# Reshaping a nanobody against a bacterial SRPBCC protein

The target is a bacterial protein of the SRPBCC family, or possibly one domain of it. The site spans several strands, their neighboring loops and part of a helix.

Target sequence: MNSKTLACVVSAPKEKVFRYLSNIENLPKWATEFCHELKVVDGKYKVLTCPAAGNMEVFFRIQADEKTGVIDMLAGPTEDQMAVFPTRVVELPGGSSAFIFTMFQPPGLPDEQFQAQYESLKKEFENLEREFGQK

Starting nanobody: QVQLQESGGGLVQAGGSLRLSCAASGSTIANAAVGWYRQAPGKQREFVAISMFFGVESAGSVKGRFTISRDNAKNTVYLQMNSLEPEDTAVYYCNVIIDFVKYWGQGTQVTVSA

Predicted complex (target, then binder):
């Protein structure tokens, strides 16, 4: 199983970066290759995905723990079948932070499609760098 | 106009395997969500597996036995079904989501005998 990890370093304290990313209402502001629209249906968050992410409606949920900086992002076609995207915000010297995001290539996903997913995440990380300032 | 054609169904003994294919025409399936559903007689159509841009998911009842895959160059979706059980007997439908529209195939029958 192939994996790719992206990280960006931003000029902001961990608490500020964690709160921004763990607040689902901010998803459309930074996840611009994935989230075309965030909406609430029957008290549940759903994402209408962008063309690069298949133009579909998915359930979306965030499970976050501020003590560890872990932010698990969950997306899927049903509430019971969700892919998990493990992420973490870590503190760095000088009032900086890193955001770390690991992707996995599931069986049956073509290599070129997995590479496109990686390129999309790279573009989204540019939004985070603009939001907080790059070191 | 998007059209989907399933094939590869048939009769198989319990414990056997089948590979279903779904050929798409009228649009590319690259980046599209592609999936398989099934309907047994007298039951509602139920989710089997989906391949999305960002992940692959399967119903709990088929996890570890069924694998969805795709060949974007052939514009084709597959379902590898292993360790088949009589409870897997159903008509299997592929679907593709293109521009928020779900397209369905005509279905292919899978029958698993004891």
């Amino acid at each position: 199983m192939n994996s790719k990890t992206l990280a960006c370093v931003v000029s902001a304290p961990k608490e500020k970066v964690f709160r921004y990313l763990s607040n689902i209402e901010n998803l459309p502001k930074w996840a611009t290759e994935f989230c075309h629209e965030l909406k609430v249906v029957d008290g549940k968050y759903k994402v209408l995905t962008c063309p690069a992410a298949g133009n579909m409606e998915v359930f979306f949920r965030i499970q976050a723990d501020e003590k560890t900086g872990v932010i698990d992002m969950l997306a899927g076609p049903t509430e019971d079948q969700m892919a998990v995207f493990p992420t973490r915000v870590v503190e760095l010297p000088g009032g900086s932070s890193a955001f770390i995001f690991t992707m996995f290539q599931p069986p049956g996903l073509p290599d070129e499609q997995f590479q496109a997913q990686y390129e999309s995440l790279k573009k989204e990380f540019e939004n985070l760098e603009r939001e907080f300032g790059q070191k | 106009q998007v059209q989907l054609q399933e094939s590869g169904g048939g009769l198989v003994q319990a414990g056997g395997s089948l590979r279903l294919s779904c050929a798409a025409s009228g649009s590319t399936i690259a980046n599209a969500a592609v999936g398989w559903y099934r309907q047994a007689p007298g039951k509602q159509r139920e989710f089997v597996a989906i391949s999305m841009f960002f992940g692959v998911e399967s119903a709990g009842s088929v996890k570890g036995r069924f694998t969805i895959s795709r060949d974007n160059a052939k514009n084709t979706v597959y379902l590898q079904m292993n360790s088949l059980e009589p409870e897997d007997t159903a008509v299997y439908y592929c679907n593709v989501i293109i521009d928020f529209v779900k397209y369905w195939g005509q279905g292919t029958q899978v029958t698993v005998s004891a």

Both chains are numbered sequentially, without an antibody numbering scheme. All structures and outcomes here come from a prediction model, not from measurement.

## M52L + F53P + F54W + F100Y

In the starting nanobody, Met52 rests on the target's Met56 and Pro77, Phe53 near its Ala52 and Gln117, and Phe54 against its Phe34, Val58, Ala75 and Phe85. In CDR3, Phe100 meets target residues Leu48, Asn55 and Met56.

The mutant is predicted to bind far better and becomes the current lead. In a shifted pose, Trp54 and Tyr100 keep their predecessors' packing and add hydrogen bonds to the target backbone at Ala75 and Thr49, respectively. Pro53's backbone bonds to the target's Gln117, and Leu52 retains its Pro77 contact. Pairing aromatic bulk with a hydrogen bond plausibly helps, but no single mutation can take the credit.

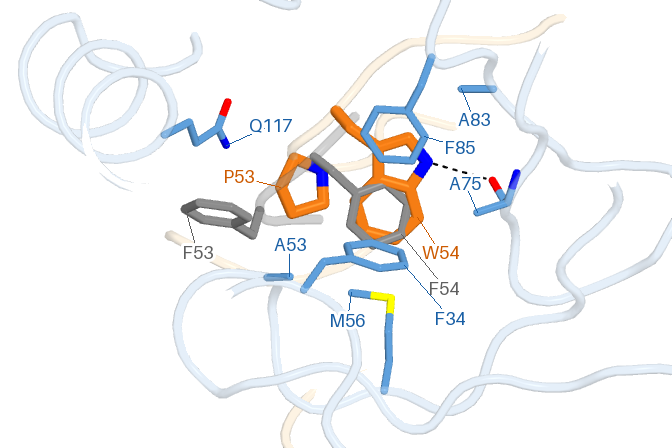
F54W and F53P, with old side chains in gray, new ones in orange, and target residues including Phe34, Ala75 and Gln117 in blue. Throughout, dashed lines are the polar contacts of just the one model drawn; the discussion ignores those that don't recur across predictions.

## N31D + L52G + Y100N

Binder Asn31 hydrogen-bonds to the target's Gln113, Leu52 covers its Pro77, and Tyr100 lies along its Leu48 and Asn55.

The calculation strongly disfavors this set and cannot place the nanobody reliably. Losing two hydrophobic side chains is a possible cause.

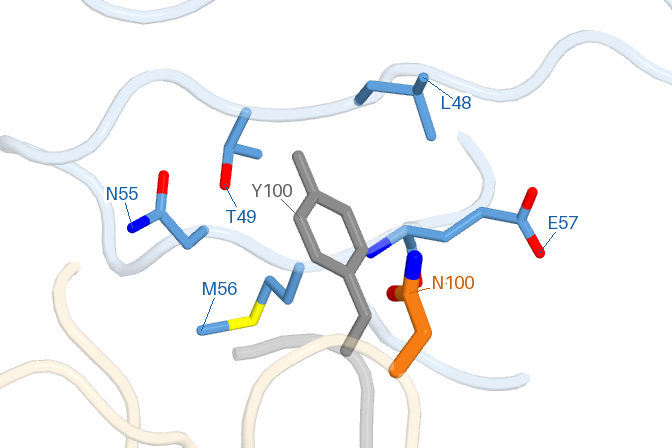
Y100N overlaid on the earlier pose, near target Leu48, Thr49 and Asn55.

## A32W + P53Y + G55N + Y100D

The binder's Ala32 grazes target Met56, and Gly55 brushes target Ala83 and Pro106. Pro53 and Tyr100 provide the bonds to Gln117 and Thr49 on the target.

Predicted binding is much worse. The nanobody docks differently, with Tyr53 over at the target's Pro77, the new Asn55 on its Ala53, and neither Trp32 nor Asp100 in stable contact. Aspartate probably cannot replace a ring's packing.

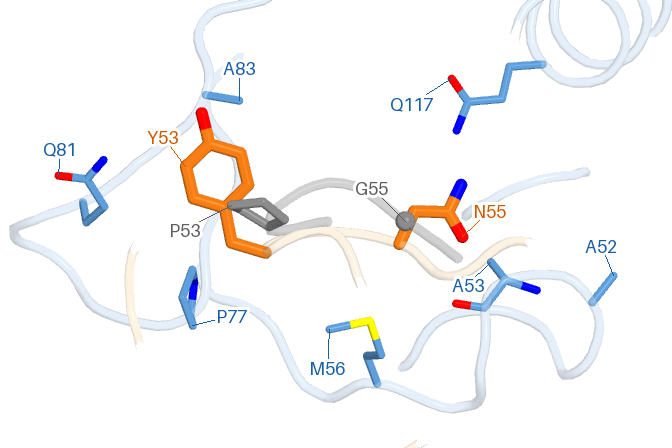
P53Y and G55N, with the old binder overlaid on the new pose, near target Ala53, Pro77 and Gln81.

## N31H + P53N + W54L + E57F

Binder Asn31 and Pro53 hold the target's helix, Trp54 fills the hydrophobic patch around its Phe34, and Glu57 touches its Met82.

By the model, this mutant is far less likely to bind. The pose shifts, Asn53 gains hydrogen bonds and Phe57 packs broadly, but His31 hardly engages and Leu54 reaches only the target's Ala75 and Phe85. The gains apparently cannot offset an underfilled patch.

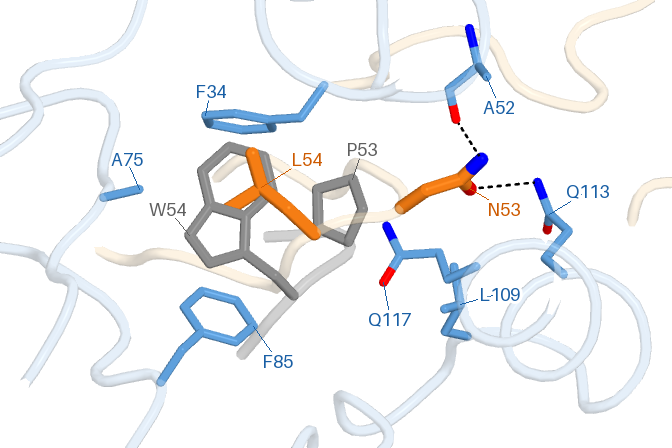
W54L and P53N beside target Phe34, Ala75, Phe85 and Gln113.

## I50F + E57D + Y100F

The binder's Ile50 sits on target Pro77 and Gln81, Glu57 on target Met82, and Tyr100 bonds to target Thr49.

Predicted binding is essentially unchanged, so the current lead stays. Phe100 loses that bond but keeps the packing, Phe50 covers the target's Gln81 through Ala83, and Asp57 disengages. The ring at 100 may matter more than its hydroxyl, unless the changes offset one another.

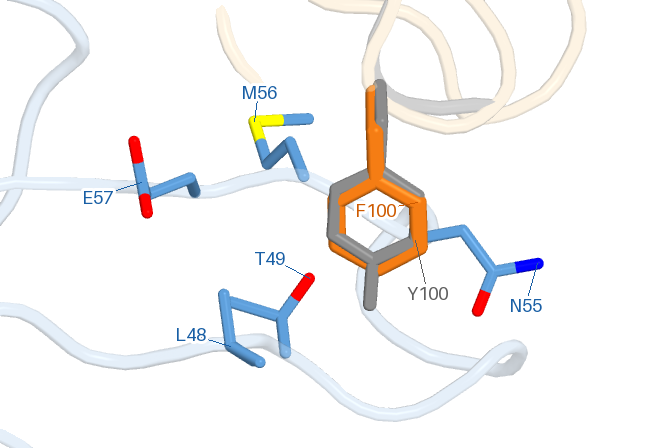
Y100F beside target Leu48, Thr49 and Asn55.

## W54Y + D99P + Y100W

Binder Trp54 occupies the hydrophobic patch, while Asp99 and the Tyr100 backbone both hydrogen-bond to the target's Asn55.

The combination is computed to be highly unfavorable, and no dependable pose emerges. Proline removes a hydrogen-bonding side chain and may distort CDR3, though either aromatic swap could also be responsible.

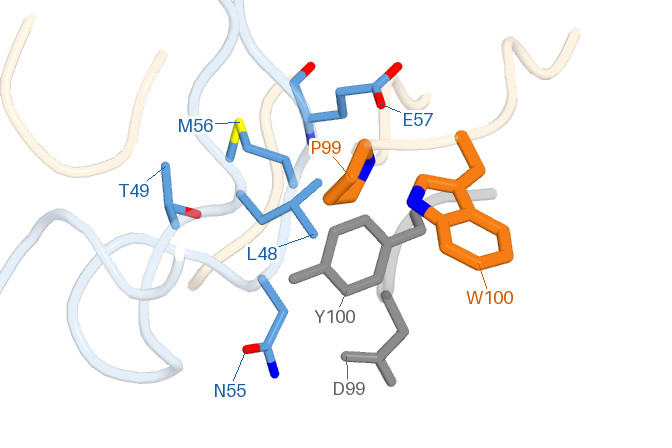
Y100W and D99P overlaid on the earlier pose, near target Leu48 and Asn55.

## L52F + W54F + G55F

In CDR2, Leu52 touches the target's Pro77, Trp54 bonds to its Ala75, and Gly55 makes only glancing contact.

These three phenylalanines are predicted to impair binding severely. Phe52 adds the target's Met56 and Phe55 spreads over its Pro77 and Gln81 through Ala83. Phe54, however, lacks tryptophan's NH and loses both the Ala75 bond and some packing, a likely cost.

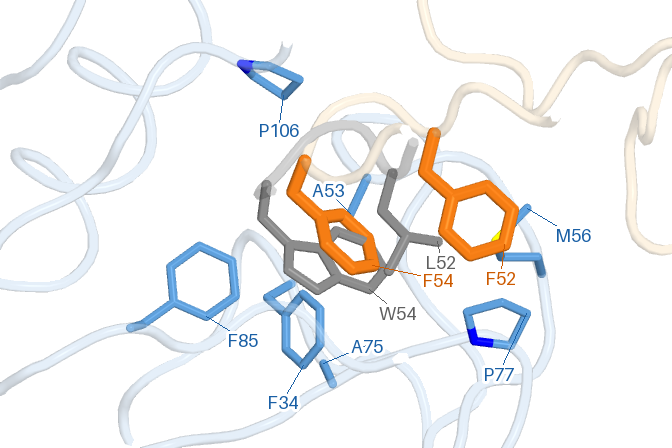
W54F and L52F among target Phe34, Met56, Ala75 and Pro77.

## L52S + P53W + W54F + G55F

The same three binder positions change along with Pro53, which rests on the target's Met56.

The mutant is heavily disfavored by the calculation. In a shifted pose, Ser52 leaves the target's Pro77, Trp53 leans on its helix, and Phe55 takes over its Val58 and Ala75 from residue 54. The bulky loop seems to seat differently, without the Ala75 bond.

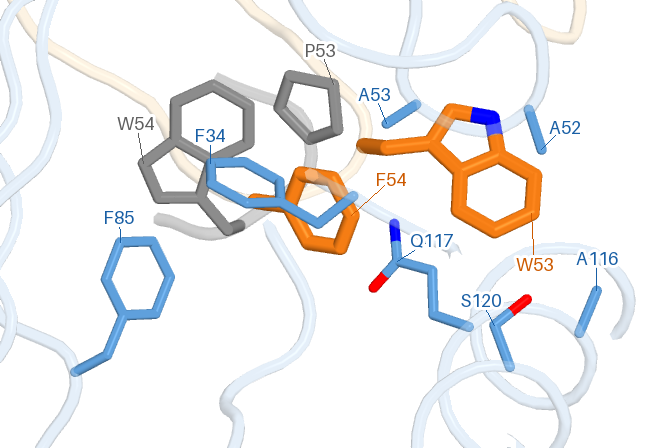
W54F and P53W near target Phe34, Phe85 and Gln117.

## N31H + W54Y + G55M

Binder Asn31 bonds to target Gln113 and Trp54 to target Ala75, while Gly55 contributes little.

The model predicts far worse binding. The pose moves and both bonds disappear. His31 meets the target's Ala52 and Gly54, Tyr54 turns toward its Gln117, and Met55 takes up Ala75 in the patch. Tyrosine's hydroxyl appears to be a poor stand-in for the indole NH.

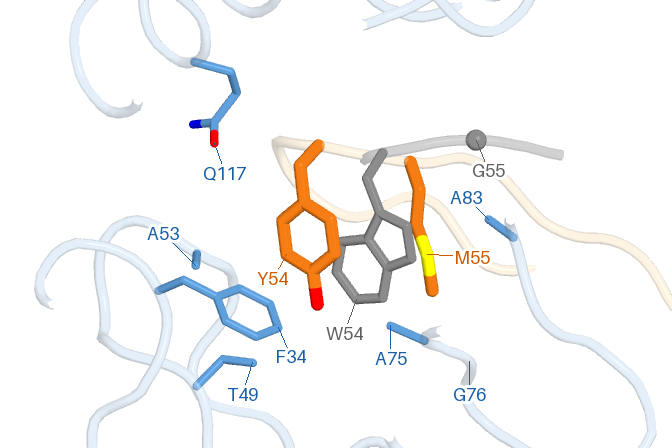
W54Y and G55M near target Phe34, Ala75 and Ala83.

## A33G + G55M + V101K

The binder's Ala33 touches target Met56, Gly55 skims target Ala83 and Pro106, and Val101 has no lasting contact.

This set is predicted to improve binding and becomes the current lead. Gly33 barely reaches the target and Lys101 stays clear, but Met55 now packs against the target's Pro77, Gln81, Met82 and Ala83. That added surface is the likeliest benefit. Unlike in the previous mutant, methionine here sits beside an intact Trp54.

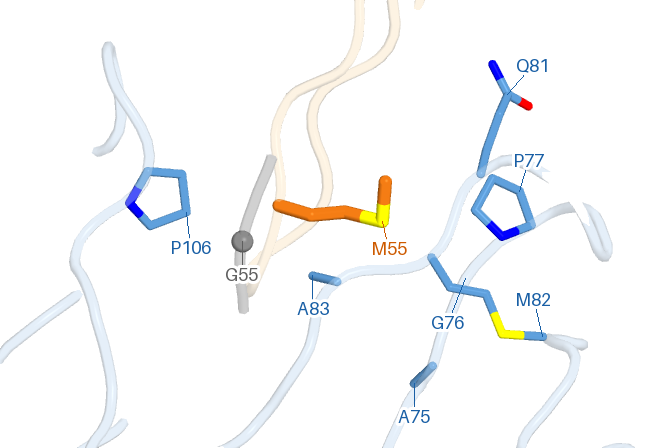
G55M against target Pro77, Gln81, Met82 and Ala83.

## L52M + W54F + E57D + I97V

Binder Leu52 and Ile97 share the target's Met56, Trp54 fills the patch, and Glu57 now lies on target Gln81.

The mutant is predicted to bind worse. Met52 and Val97 keep their partners, and Asp57 gains a hydrogen bond to Gln81. Phe54 gives up the target's Val58 and the Ala75 bond, making it the main suspect.

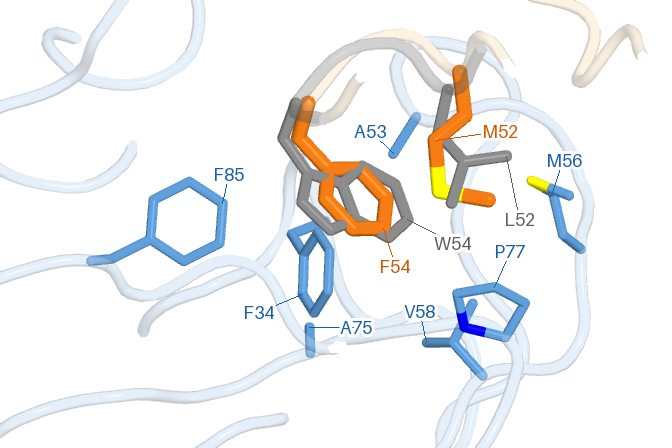
W54F and L52M near target Val58, Ala75 and Pro77.

## N31L + L52D + P53M + V56L

Binder Asn31 and Pro53 bond to the target's helix, Leu52 covers its Met56 and Pro77, and Val56 meets its Pro106 and Pro107.

Binding becomes much less likely by the model, which finds no convincing pose. Placing a charge against methionine and proline could be costly, as could losing Asn31's amide.

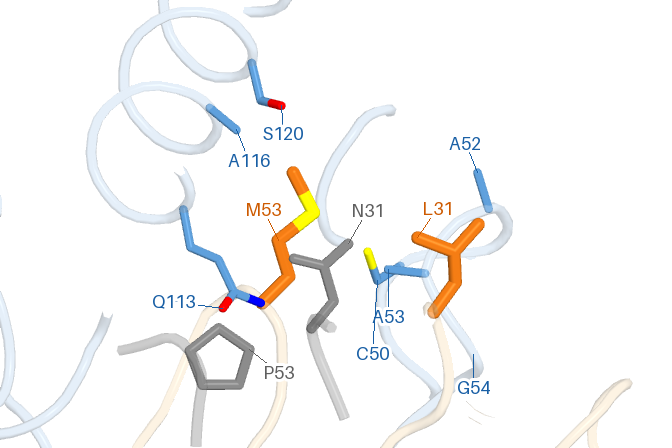
P53M and N31L near target Ala52, Ala53 and Gln113.

## A30K + E57D + S58Y

Neither Ala30 nor Ser58 of the binder touches the target consistently, while Glu57 rests on the target's Gln81.

The calculation favors this mutant, which takes over as the current lead. Asp57 hydrogen-bonds to Gln81, and Lys30 and Tyr58 remain out of contact. The bond may help, but E57D also appeared in a neutral and an unfavorable set, so the contacts only partly explain the gain.

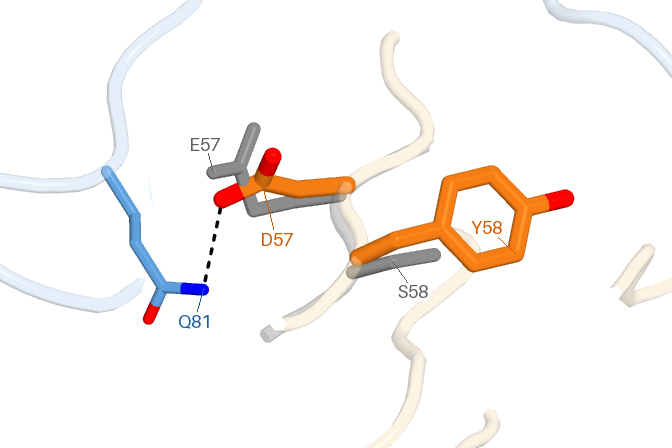
E57D and S58Y with target Gln81.

## W54M + I97T + D99Q

Binder Trp54 sits in the patch, Ile97 on the target's Met56, and Asp99 bonds to its Asn55.

The changes are computed to be very unfavorable. Thr97 keeps its contact, but Met54 loses the target's Phe34, Val58 and Ala75, and Gln99 only grazes its Asn55. Weakening both loops at once probably explains the drop.

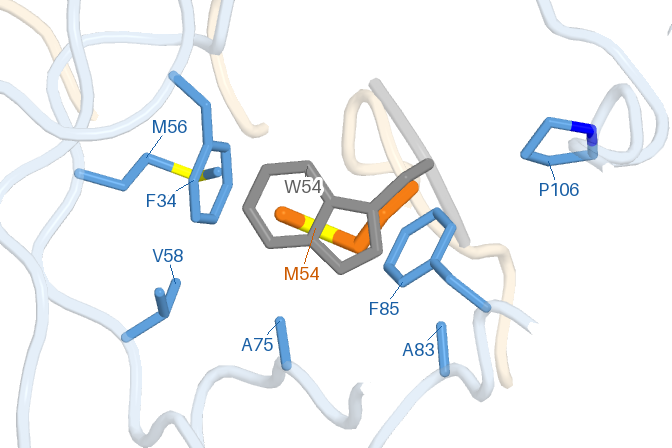
W54M among target Phe34, Met56, Ala83 and Phe85.

## G33A + P53D + I97L

The binder's Gly33 and Ile97 flank target Met56, and Pro53 lies on target Ala53.

Predicted binding falls sharply. Ala33 regains Met56, but Leu97 slips off it. Asp53 bonds to the target's Gln113, while binder Asn31 loses its own bond there. Proline's rigidity and isoleucine's shape may both be missed.

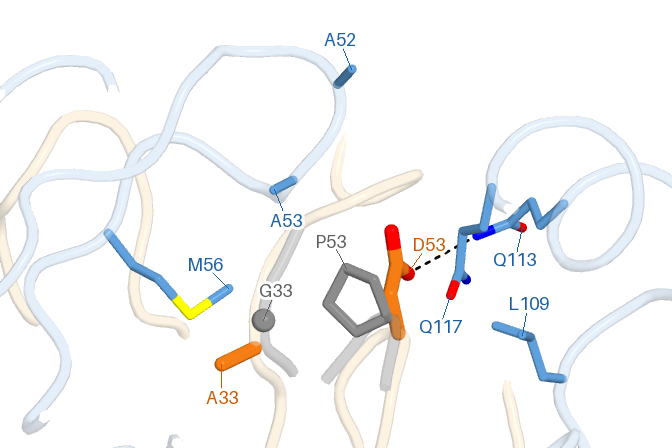
P53D and G33A near target Met56, Gln113 and Gln117.

## I50L + D99S + Y100K

Binder Ile50 contacts the target's Pro77, while Asp99 and Tyr100 grip its Asn55 region.

The mutant is predicted to bind far worse. Leu50 preserves its contact, but Ser99 hardly reaches Asn55, and Lys100 keeps only the target's Leu48. The loss of CDR3's hydrogen bonds is the probable cause.

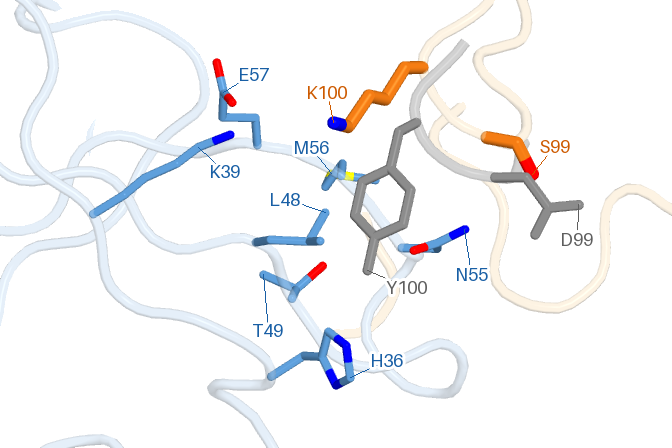
Y100K and D99S near target Leu48, Thr49 and Asn55.

## What this target wants

The best design carries M52L + F53P + F54W + F100Y, then A33G + G55M + V101K, then A30K + E57D + S58Y. Its interface is confidently modelled, and it is predicted to bind far better than the start.

Final nanobody: QVQLQESGGGLVQAGGSLRLSCAASGSTIKNAGVGWYRQAPGKQREFVAISLPWMVDYAGSVKGRFTISRDNAKNTVYLQMNSLEPEDTAVYYCNVIIDYKKYWGQGTQVTVSA

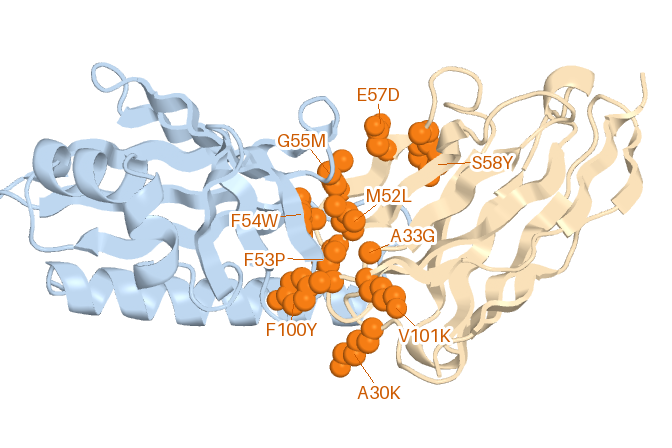
The final complex, with the target in pale blue, the binder in pale orange, and changed side chains as orange spheres.

The predictions favor tryptophan at binder position 54, covering the target's Phe34, Val58 and Phe85 while bonding to its Ala75 backbone. Around it, they favor proline at 53 and hydrophobic Leu52 and Met55 over the target's Pro77. In CDR3, they prefer tyrosine or phenylalanine at 100 against the target's Leu48 and Met56, supported by Ile97. Short polar side chains complete the interface, with binder Asn31, Asp57 and Asp99 bonding to target Gln113, Gln81 and Asn55, respectively.

The model disfavors every set that replaces Trp54, Pro53 or Asp99, puts a small or charged residue at 52, or removes the ring at 100. Extra contacts elsewhere do not rescue these mutants. Because mutations always came in groups, each preference remains an inference.